# Tuning a minibinder against a JAB domain-containing protein

The target is a JAB domain-containing protein from Pseudomonadota.

Target sequence: MRTSTASKIRTSLDWLPAPLAGLVMLKPLPFGRNGAMLLIEPQLLERLLGLRQLTASAPEAGGILMGYRRGPHTHVTEATFPTAADVQRRFGFFRHATHHQRVSRRRWKESGETIDYVGEWHTHPEDAPLPSGVDLKHWQDIAQGVSKPMVFLIVGRVSNWCGVGMGAELTCVSDM

Starting binder: REEYYFVRVKDEDAEDGEDDYLYFFVLVPDDEDKTPEDLTPSDVKQVYGWDSKNKLVEVKLAN

This is the structural model for those sequences.
Amino acid sequence: MRTSTASKIRTSLDWLPAPLAGLVMLKPLPFGRNGAMLLIEPQLLERLLGLRQLTASAPEAGGILMGYRRGPHTHVTEATFPTAADVQRRFGFFRHATHHQRVSRRRWKESGETIDYVGEWHTHPEDAPLPSGVDLKHWQDIAQGVSKPMVFLIVGRVSNWCGVGMGAELTCVSDM
Amino acid sequence: REEYYFVRVKDEDAEDGEDDYLYFFVLVPDDEDKTPEDLTPSDVKQVYGWDSKNKLVEVKLAN
Repeated sequence: MRTSTASKIRTSLDWLPAPLAGLVMLKPLPFGRNGAMLLIEPQLLERLLGLRQLTASAPEAGGILMGYRRGPHTHVTEATFPTAADVQRRFGFFRHATHHQRVSRRRWKESGETIDYVGEWHTHPEDAPLPSGVDLKHWQDIAQGVSKPMVFLIVGRVSNWCGVGMGAELTCVSDM
Repeated sequence: REEYYFVRVKDEDAEDGEDDYLYFFVLVPDDEDKTPEDLTPSDVKQVYGWDSKNKLVEVKLAN
């Protein structure tokens, strides 16, 4: 596993180029009231966009989100994707919990207990999706069961909806 | 008004099966006359990284 991040950070920063444009700058989105930020890796988001419901018969897809809890920030780097054990319908995705949970546990172990379960995603057939009442109830149940920020992402045909839940509070993340 | 970025840096010491990247969280002032391409290390007000347990660590900038 990786050595102390503090040591590598000092070394890396001694070499910060000028201008910063030589580095990959990723713009995170604020959530909540405490300066906490959400970053979804662009390459991961691109993979999720590949499962958009672009045809009339396209079924919903979904899975869990995984990544790092970096101080108060949530950094989403990985996801699970539909398997044959999952049920996919045009207006519903039903995740087979055991398989997705097994993947999450494996990644957690492989990463030295640093990559964690951080949320869920699924697609909607609308251009600009909003969570349904069923989505909201499900996600509130999840967020109440976990005392950490949980990311909920709906991938639409044109734009996406993203929210972050902690306890009873579910906050929409702007400009997703 | 301040802007925040995650800065991704290739980890030249990464081995197979390790993450290829290190991440930093940097705070820069909100300056309407500058784009990210115009920013220099002297524009950075604070830099954070994370220890092996993902706790924030403030990093001293090299001057």

All structures and binding changes described here are a computer model's predictions, not experimental observations.

## The binder's first two strands

The first round tries R8N+L61W, and computed binding goes down. Binder Arg8 pairs its backbone with target Val24 and forms a salt bridge with target Glu41, while binder Leu61 rests on target Leu13. Asparagine gives up the charge and tryptophan adds bulk, but the variant has no reliable pose to show which matters.

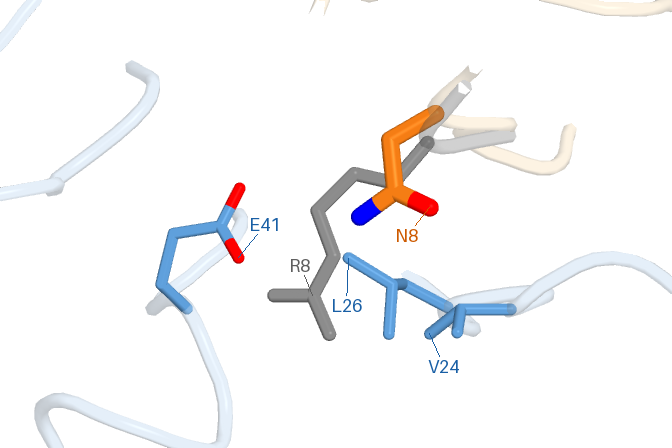
R8N near target Val24, Leu26 and Glu41, with the old side chain gray, the new one orange and target residues blue. Throughout, dashed lines are the polar contacts of just the one model drawn; the text goes by what most predictions agree on, which may be fewer bonds.

With Y5H+L39H, computed binding also goes down. Binder Tyr5 lies across target Met25 and Lys27, and binder Leu39 meets target Leu20 through both packing and a backbone hydrogen bond. The new complex is uncertain, though polar histidines may be poor partners for these largely greasy surfaces.

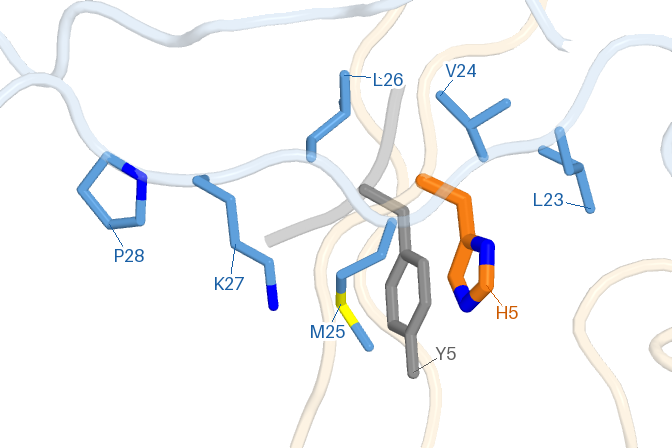
Y5H beside the target stretch from Leu23 to Pro28.

Next comes F6M+F25Y, which lowers computed binding. Binder Phe6 pairs with the backbone of target Leu26 and sits against target Pro28, Leu39 and His73. Binder Phe25 covers target Met37 and His73. Losing one ring or adding a hydroxyl to the other could disturb this shared patch, but the model cannot place the variant with confidence.

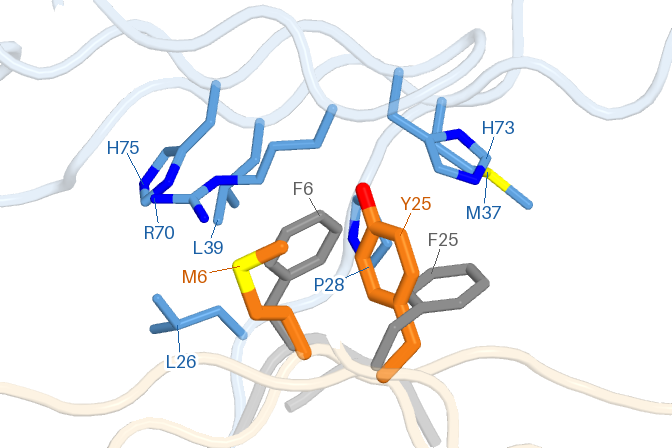
F6M+F25Y among target Pro28, Met37, Leu39 and His73.

Y23L leaves computed binding about level. Binder Tyr23 hydrogen-bonds to target Glu41 and leans on it and on target His75, whereas leucine touches target Arg70. New contacts elsewhere, including a salt bridge from binder Asp19 to target Arg2, may offset the loss. The swap is not kept.

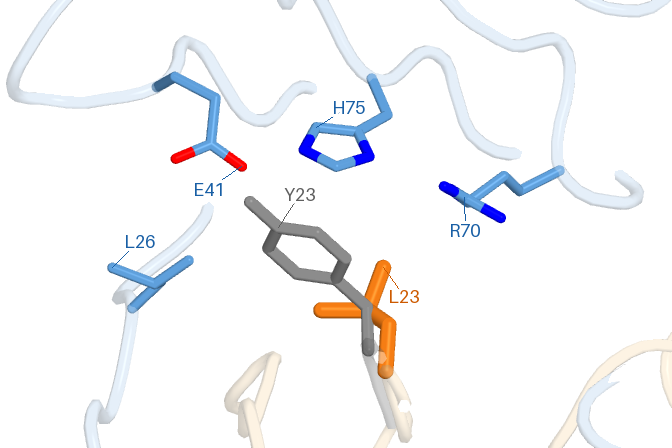
Y23L with target Glu41, Arg70 and His75.

For R8Q+S52N, computed binding is again little changed. Binder Gln8 keeps the backbone bond and packing with target Val24 but loses the salt bridge, and binder Asn52, like the serine it replaces, only grazes the target. The charge at position 8 therefore seems dispensable in this pairing. The starting design remains the running best.

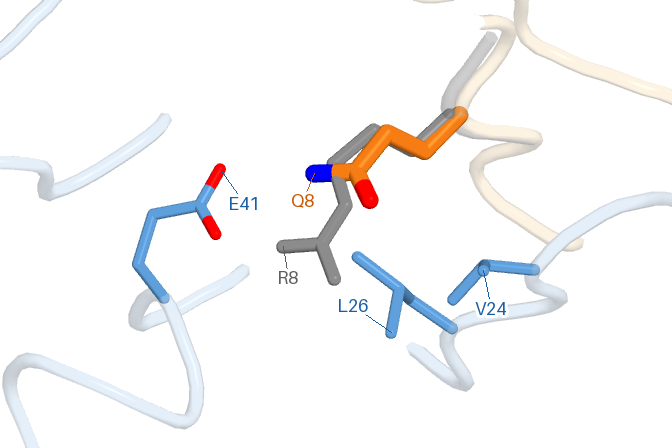
R8Q with target Val24, Leu26 and Glu41.

## Around the target's N-terminal segment

Computed binding goes down with F24M. Binder Phe24 has no steady target contact and the variant yields no trustworthy pose, so contacts do not explain the drop. The ring may help support the binder's own fold.

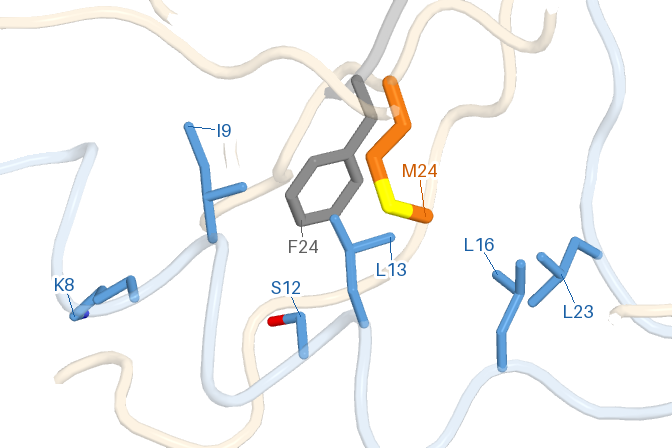
F24M laid onto the earlier design's pose, near target Ile9, Leu13 and Leu16.

The pair D13N+G49D sends computed binding down as well. Binder Asp13 has no lasting hold on the target, and binder Gly49 just brushes target Ile9. A charged side chain may fit badly where glycine had none, but the unresolved pose leaves this a guess.

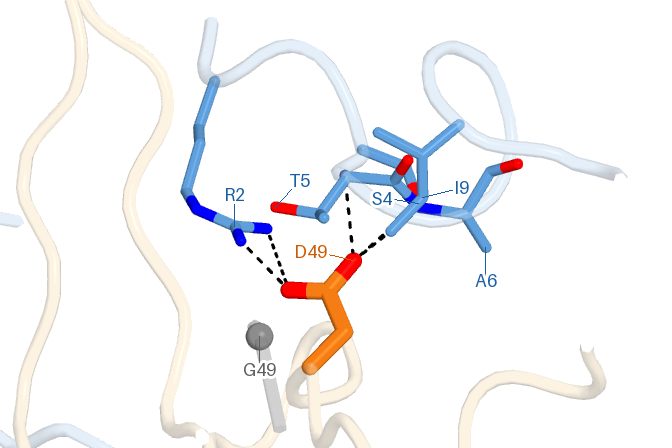
G49D near target Thr5, Ala6 and Ile9.

## The target's Met37 patch and surrounding loops

With D11W+F25L, computed binding goes up. Binder Trp11 reaches target Lys8, whose long carbon chain can support a ring, where aspartate made no steady contact. Binder Leu25 covers target Met37 and His73 as phenylalanine did.

The pose shifts, bringing binder Pro36 onto target Met25 while binder Glu37 and Val47 let go of target Ala21 and Leu13. Either swap could be responsible, and both enter the running best.

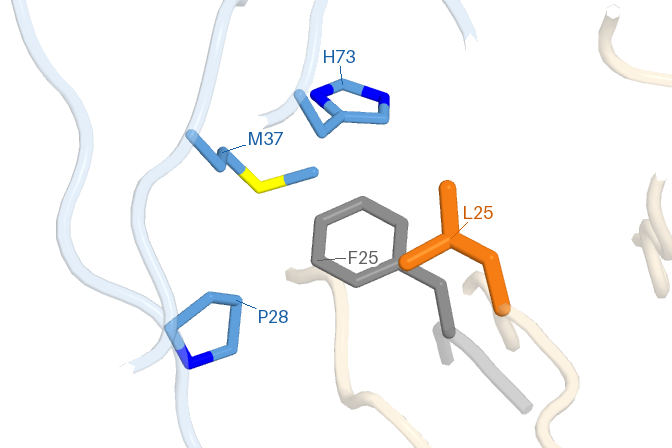
F25L with target Pro28, Met37 and His73.

The following round, D19E+P41K, raises computed binding. Binder Asp19 has no steady partner by now, but the longer glutamate lies against target Arg2 and makes a hydrogen bond involving the backbone. Binder Pro41 only skims target Leu20, whereas Lys41 packs along target Leu16 and Ala18 and forms a backbone hydrogen bond with Ala18. Unlike proline, lysine has a backbone NH to donate, which may help.

The pose moves again, setting binder Phe24 against target Trp15 and parting binder Pro36 from target Met25. Both swaps are carried forward.

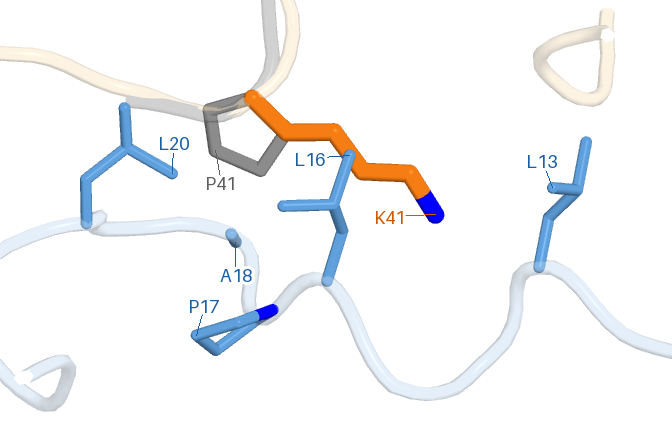
P41K near target Leu16, Pro17 and Ala18, with the old binder laid onto the new pose.

## Near target Arg70 and His73

Computed binding goes up with W50F, which joins the running best. Binder Trp50 packs against target Arg70 and hydrogen-bonds to its backbone, and phenylalanine keeps only the packing. Binder Tyr4 also loses a hydrogen bond to target Lys27. However, binder Phe6, Pro36 and Glu37 settle onto target His73, Met25 and Ala21, respectively, suggesting that the smaller ring lets the surfaces fit together better.

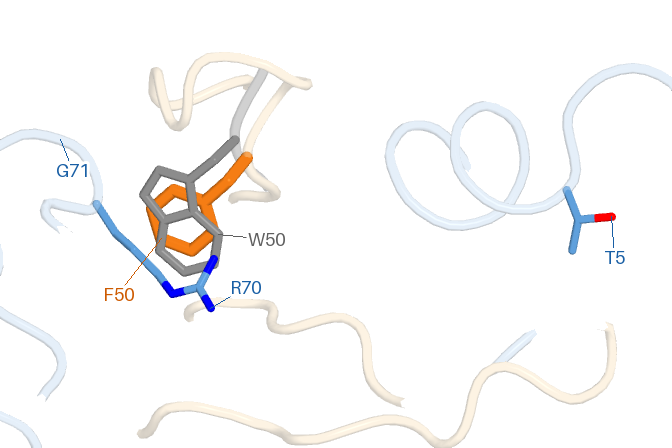
W50F beside target Arg70 and Gly71.

Y4V+F50D takes computed binding sharply down. Binder Tyr4 rests on target Met37 and binder Phe50 on target Arg70. With both rings gone, no dependable pose emerges. Aspartate might seem a natural partner for arginine, but any attraction is evidently not enough to rescue this pair.

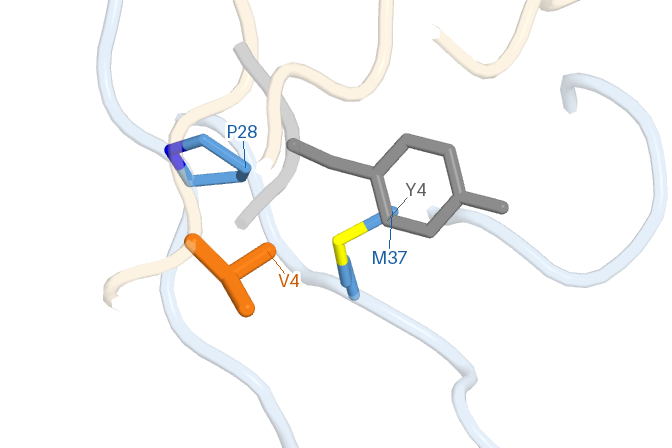
Y4V laid onto the earlier design's pose, with target Pro28 and Met37.

Under Y23P+E37K, computed binding goes down a long way. Binder Tyr23 engages target Glu41 and His75, and binder Glu37 touches target Ala21. The variant's placement is unclear. Since leucine was tolerated at position 23, proline's disruption of a strand backbone is a likelier cause than the missing hydroxyl, though the charge reversal at 37 may contribute.

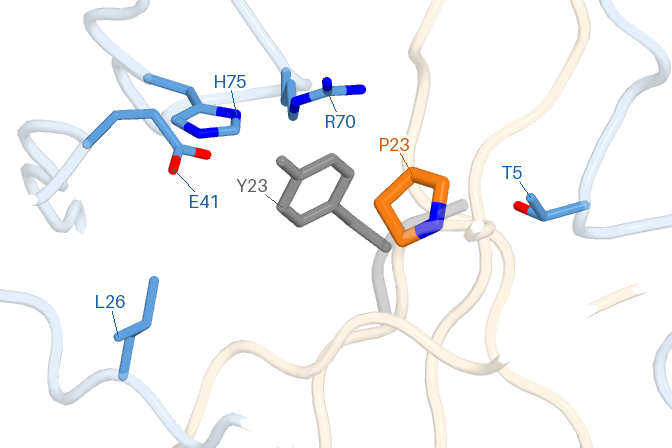
Y23P with target Glu41, Arg70 and His75.

After Y4F+L56Y, computed binding goes down. Binder Phe4 still meets target Met37. Binder Leu56 hardly reaches target Gly71 and Pro72, whereas Tyr56 presses on target Pro72 and His73 and hydrogen-bonds to the histidine. Meanwhile binder Val7, Pro36 and Lys41 lose packing against target Trp15, Met25 and Pro17, respectively. The local gain may come at the expense of the wider fit, and the pair is dropped.

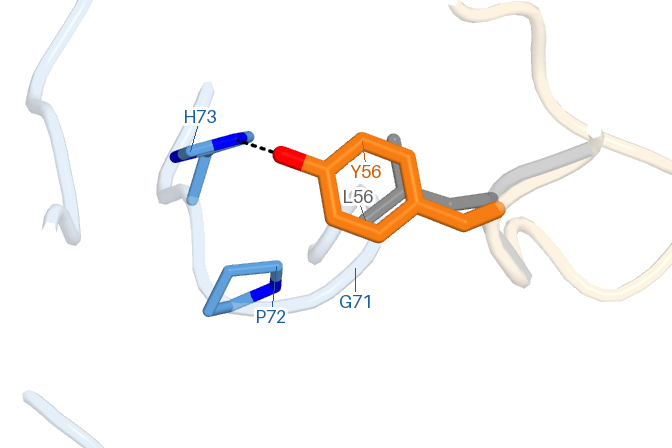
L56Y with target Gly71, Pro72 and His73.

## The target's Trp15 region and the adjoining strands

F24Y+V59I makes computed binding go up. Binder Phe24 by now contacts target Ile9, Arg10 and Trp15. Tyrosine stays on Trp15 and hydrogen-bonds to the backbone of Ile9, a role its hydroxyl suits. Binder Ile59 covers target Thr11, Ser12 and Leu13 as valine did, perhaps more snugly.

Binder Glu19 and Phe50 also pick up target Tyr68 and His73. The credit cannot be divided, and both swaps pass into the running best.

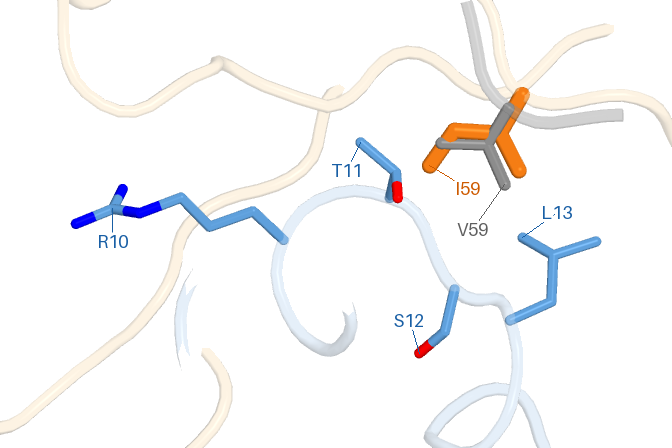
V59I along target Thr11, Ser12 and Leu13.

With V7F+E37H, computed binding goes down steeply. Binder Val7 nestles against target Trp15 and Leu23, while binder Glu37 is only lightly in touch with target Ala21. Phenylalanine may be too large for valine's space, but there is no convincing pose to confirm it, and the histidine could also be at fault.

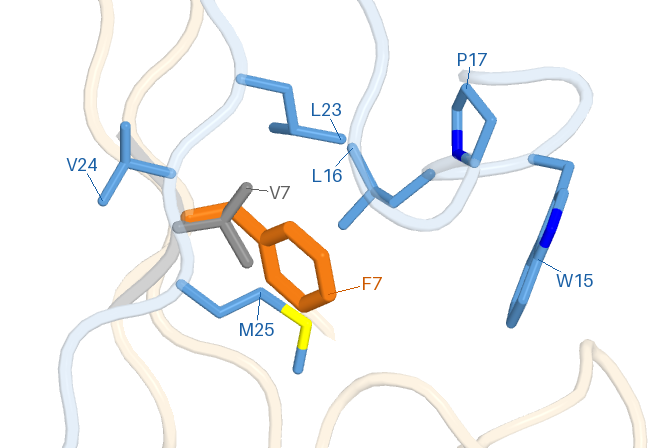
V7F near target Trp15, Leu23 and Met25.

K41P+I59V restores two starting residues, and computed binding goes down. Binder Pro41 still packs along target Leu16, Pro17 and Ala18, and adds target Leu20, but the backbone bond to Ala18 disappears. Binder Val59 holds only target Thr11, giving up Ser12 and Leu13.

Nearby, binder Trp11 and Leu22 leave target Ile9 as binder Val57 moves onto it. The result fits a role for the backbone bond, the larger side chain at 59, or both.

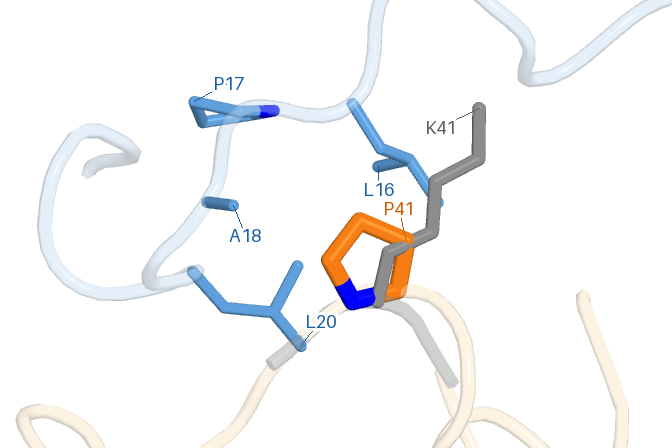
K41P with target Leu16, Pro17, Ala18 and Leu20.

E15I+L25Q brings computed binding far down. Binder Glu15 forms a salt bridge with target Arg2, and binder Leu25 lies over target Met37 and His73. The swaps remove a charge pair and put a polar amide on a packing surface. Either could hurt, and the model finds no firm arrangement for the complex.

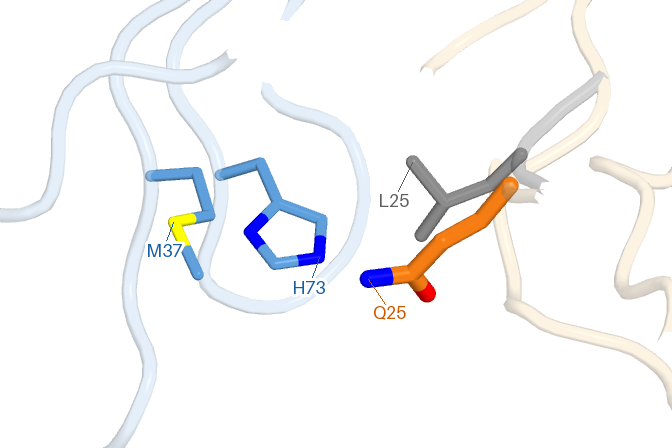
L25Q with target Met37 and His73.

## What the target wants from a binder

The best design overall carries D11W, D19E, F24Y, F25L, P41K, W50F and V59I. Its computed binding is far above that of the start, and its interface is confidently predicted.

Final binder: REEYYFVRVKWEDAEDGEEDYLYYLVLVPDDEDKTPEDLTKSDVKQVYGFDSKNKLVEIKLAN

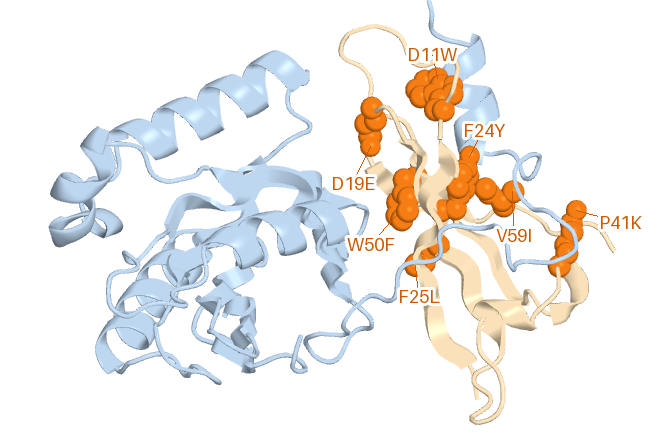
The final complex, with the target pale blue, the binder pale orange and side chains that differ from the start as orange spheres.

The predictions favor a binder strand that pairs with the backbone of target Val24 and Leu26, with rings at binder positions 4 to 6 and a compact valine at 7. Further backbone bonds tie binder Leu39, Lys41 and Asn54 to target Leu20, Ala18 and Gly71.

Around these anchors, the model prefers well-fitted hydrophobic groups. Binder Leu25 covers target Met37 and His73, Phe50 meets target Arg70, Trp11 meets target Ile9, and Ile59 reaches target Leu13. Binder Tyr24 combines a ring against target Trp15 with a hydrogen bond. Glutamates at binder positions 3, 15 and 19 complement target Lys27, Arg2 and Arg70, while the polar contacts from binder positions 8 and 23 to target Glu41 appear negotiable.

The predictions argue against polar replacements at binder positions 25 and 50, proline at 23 or 41, extra bulk at 7, and methionine at 24. Most of these lessons come from paired swaps, so they remain inferences. The best-isolated gain is phenylalanine over tryptophan at binder position 50, where overall fit appears to matter more than a hydrogen bond.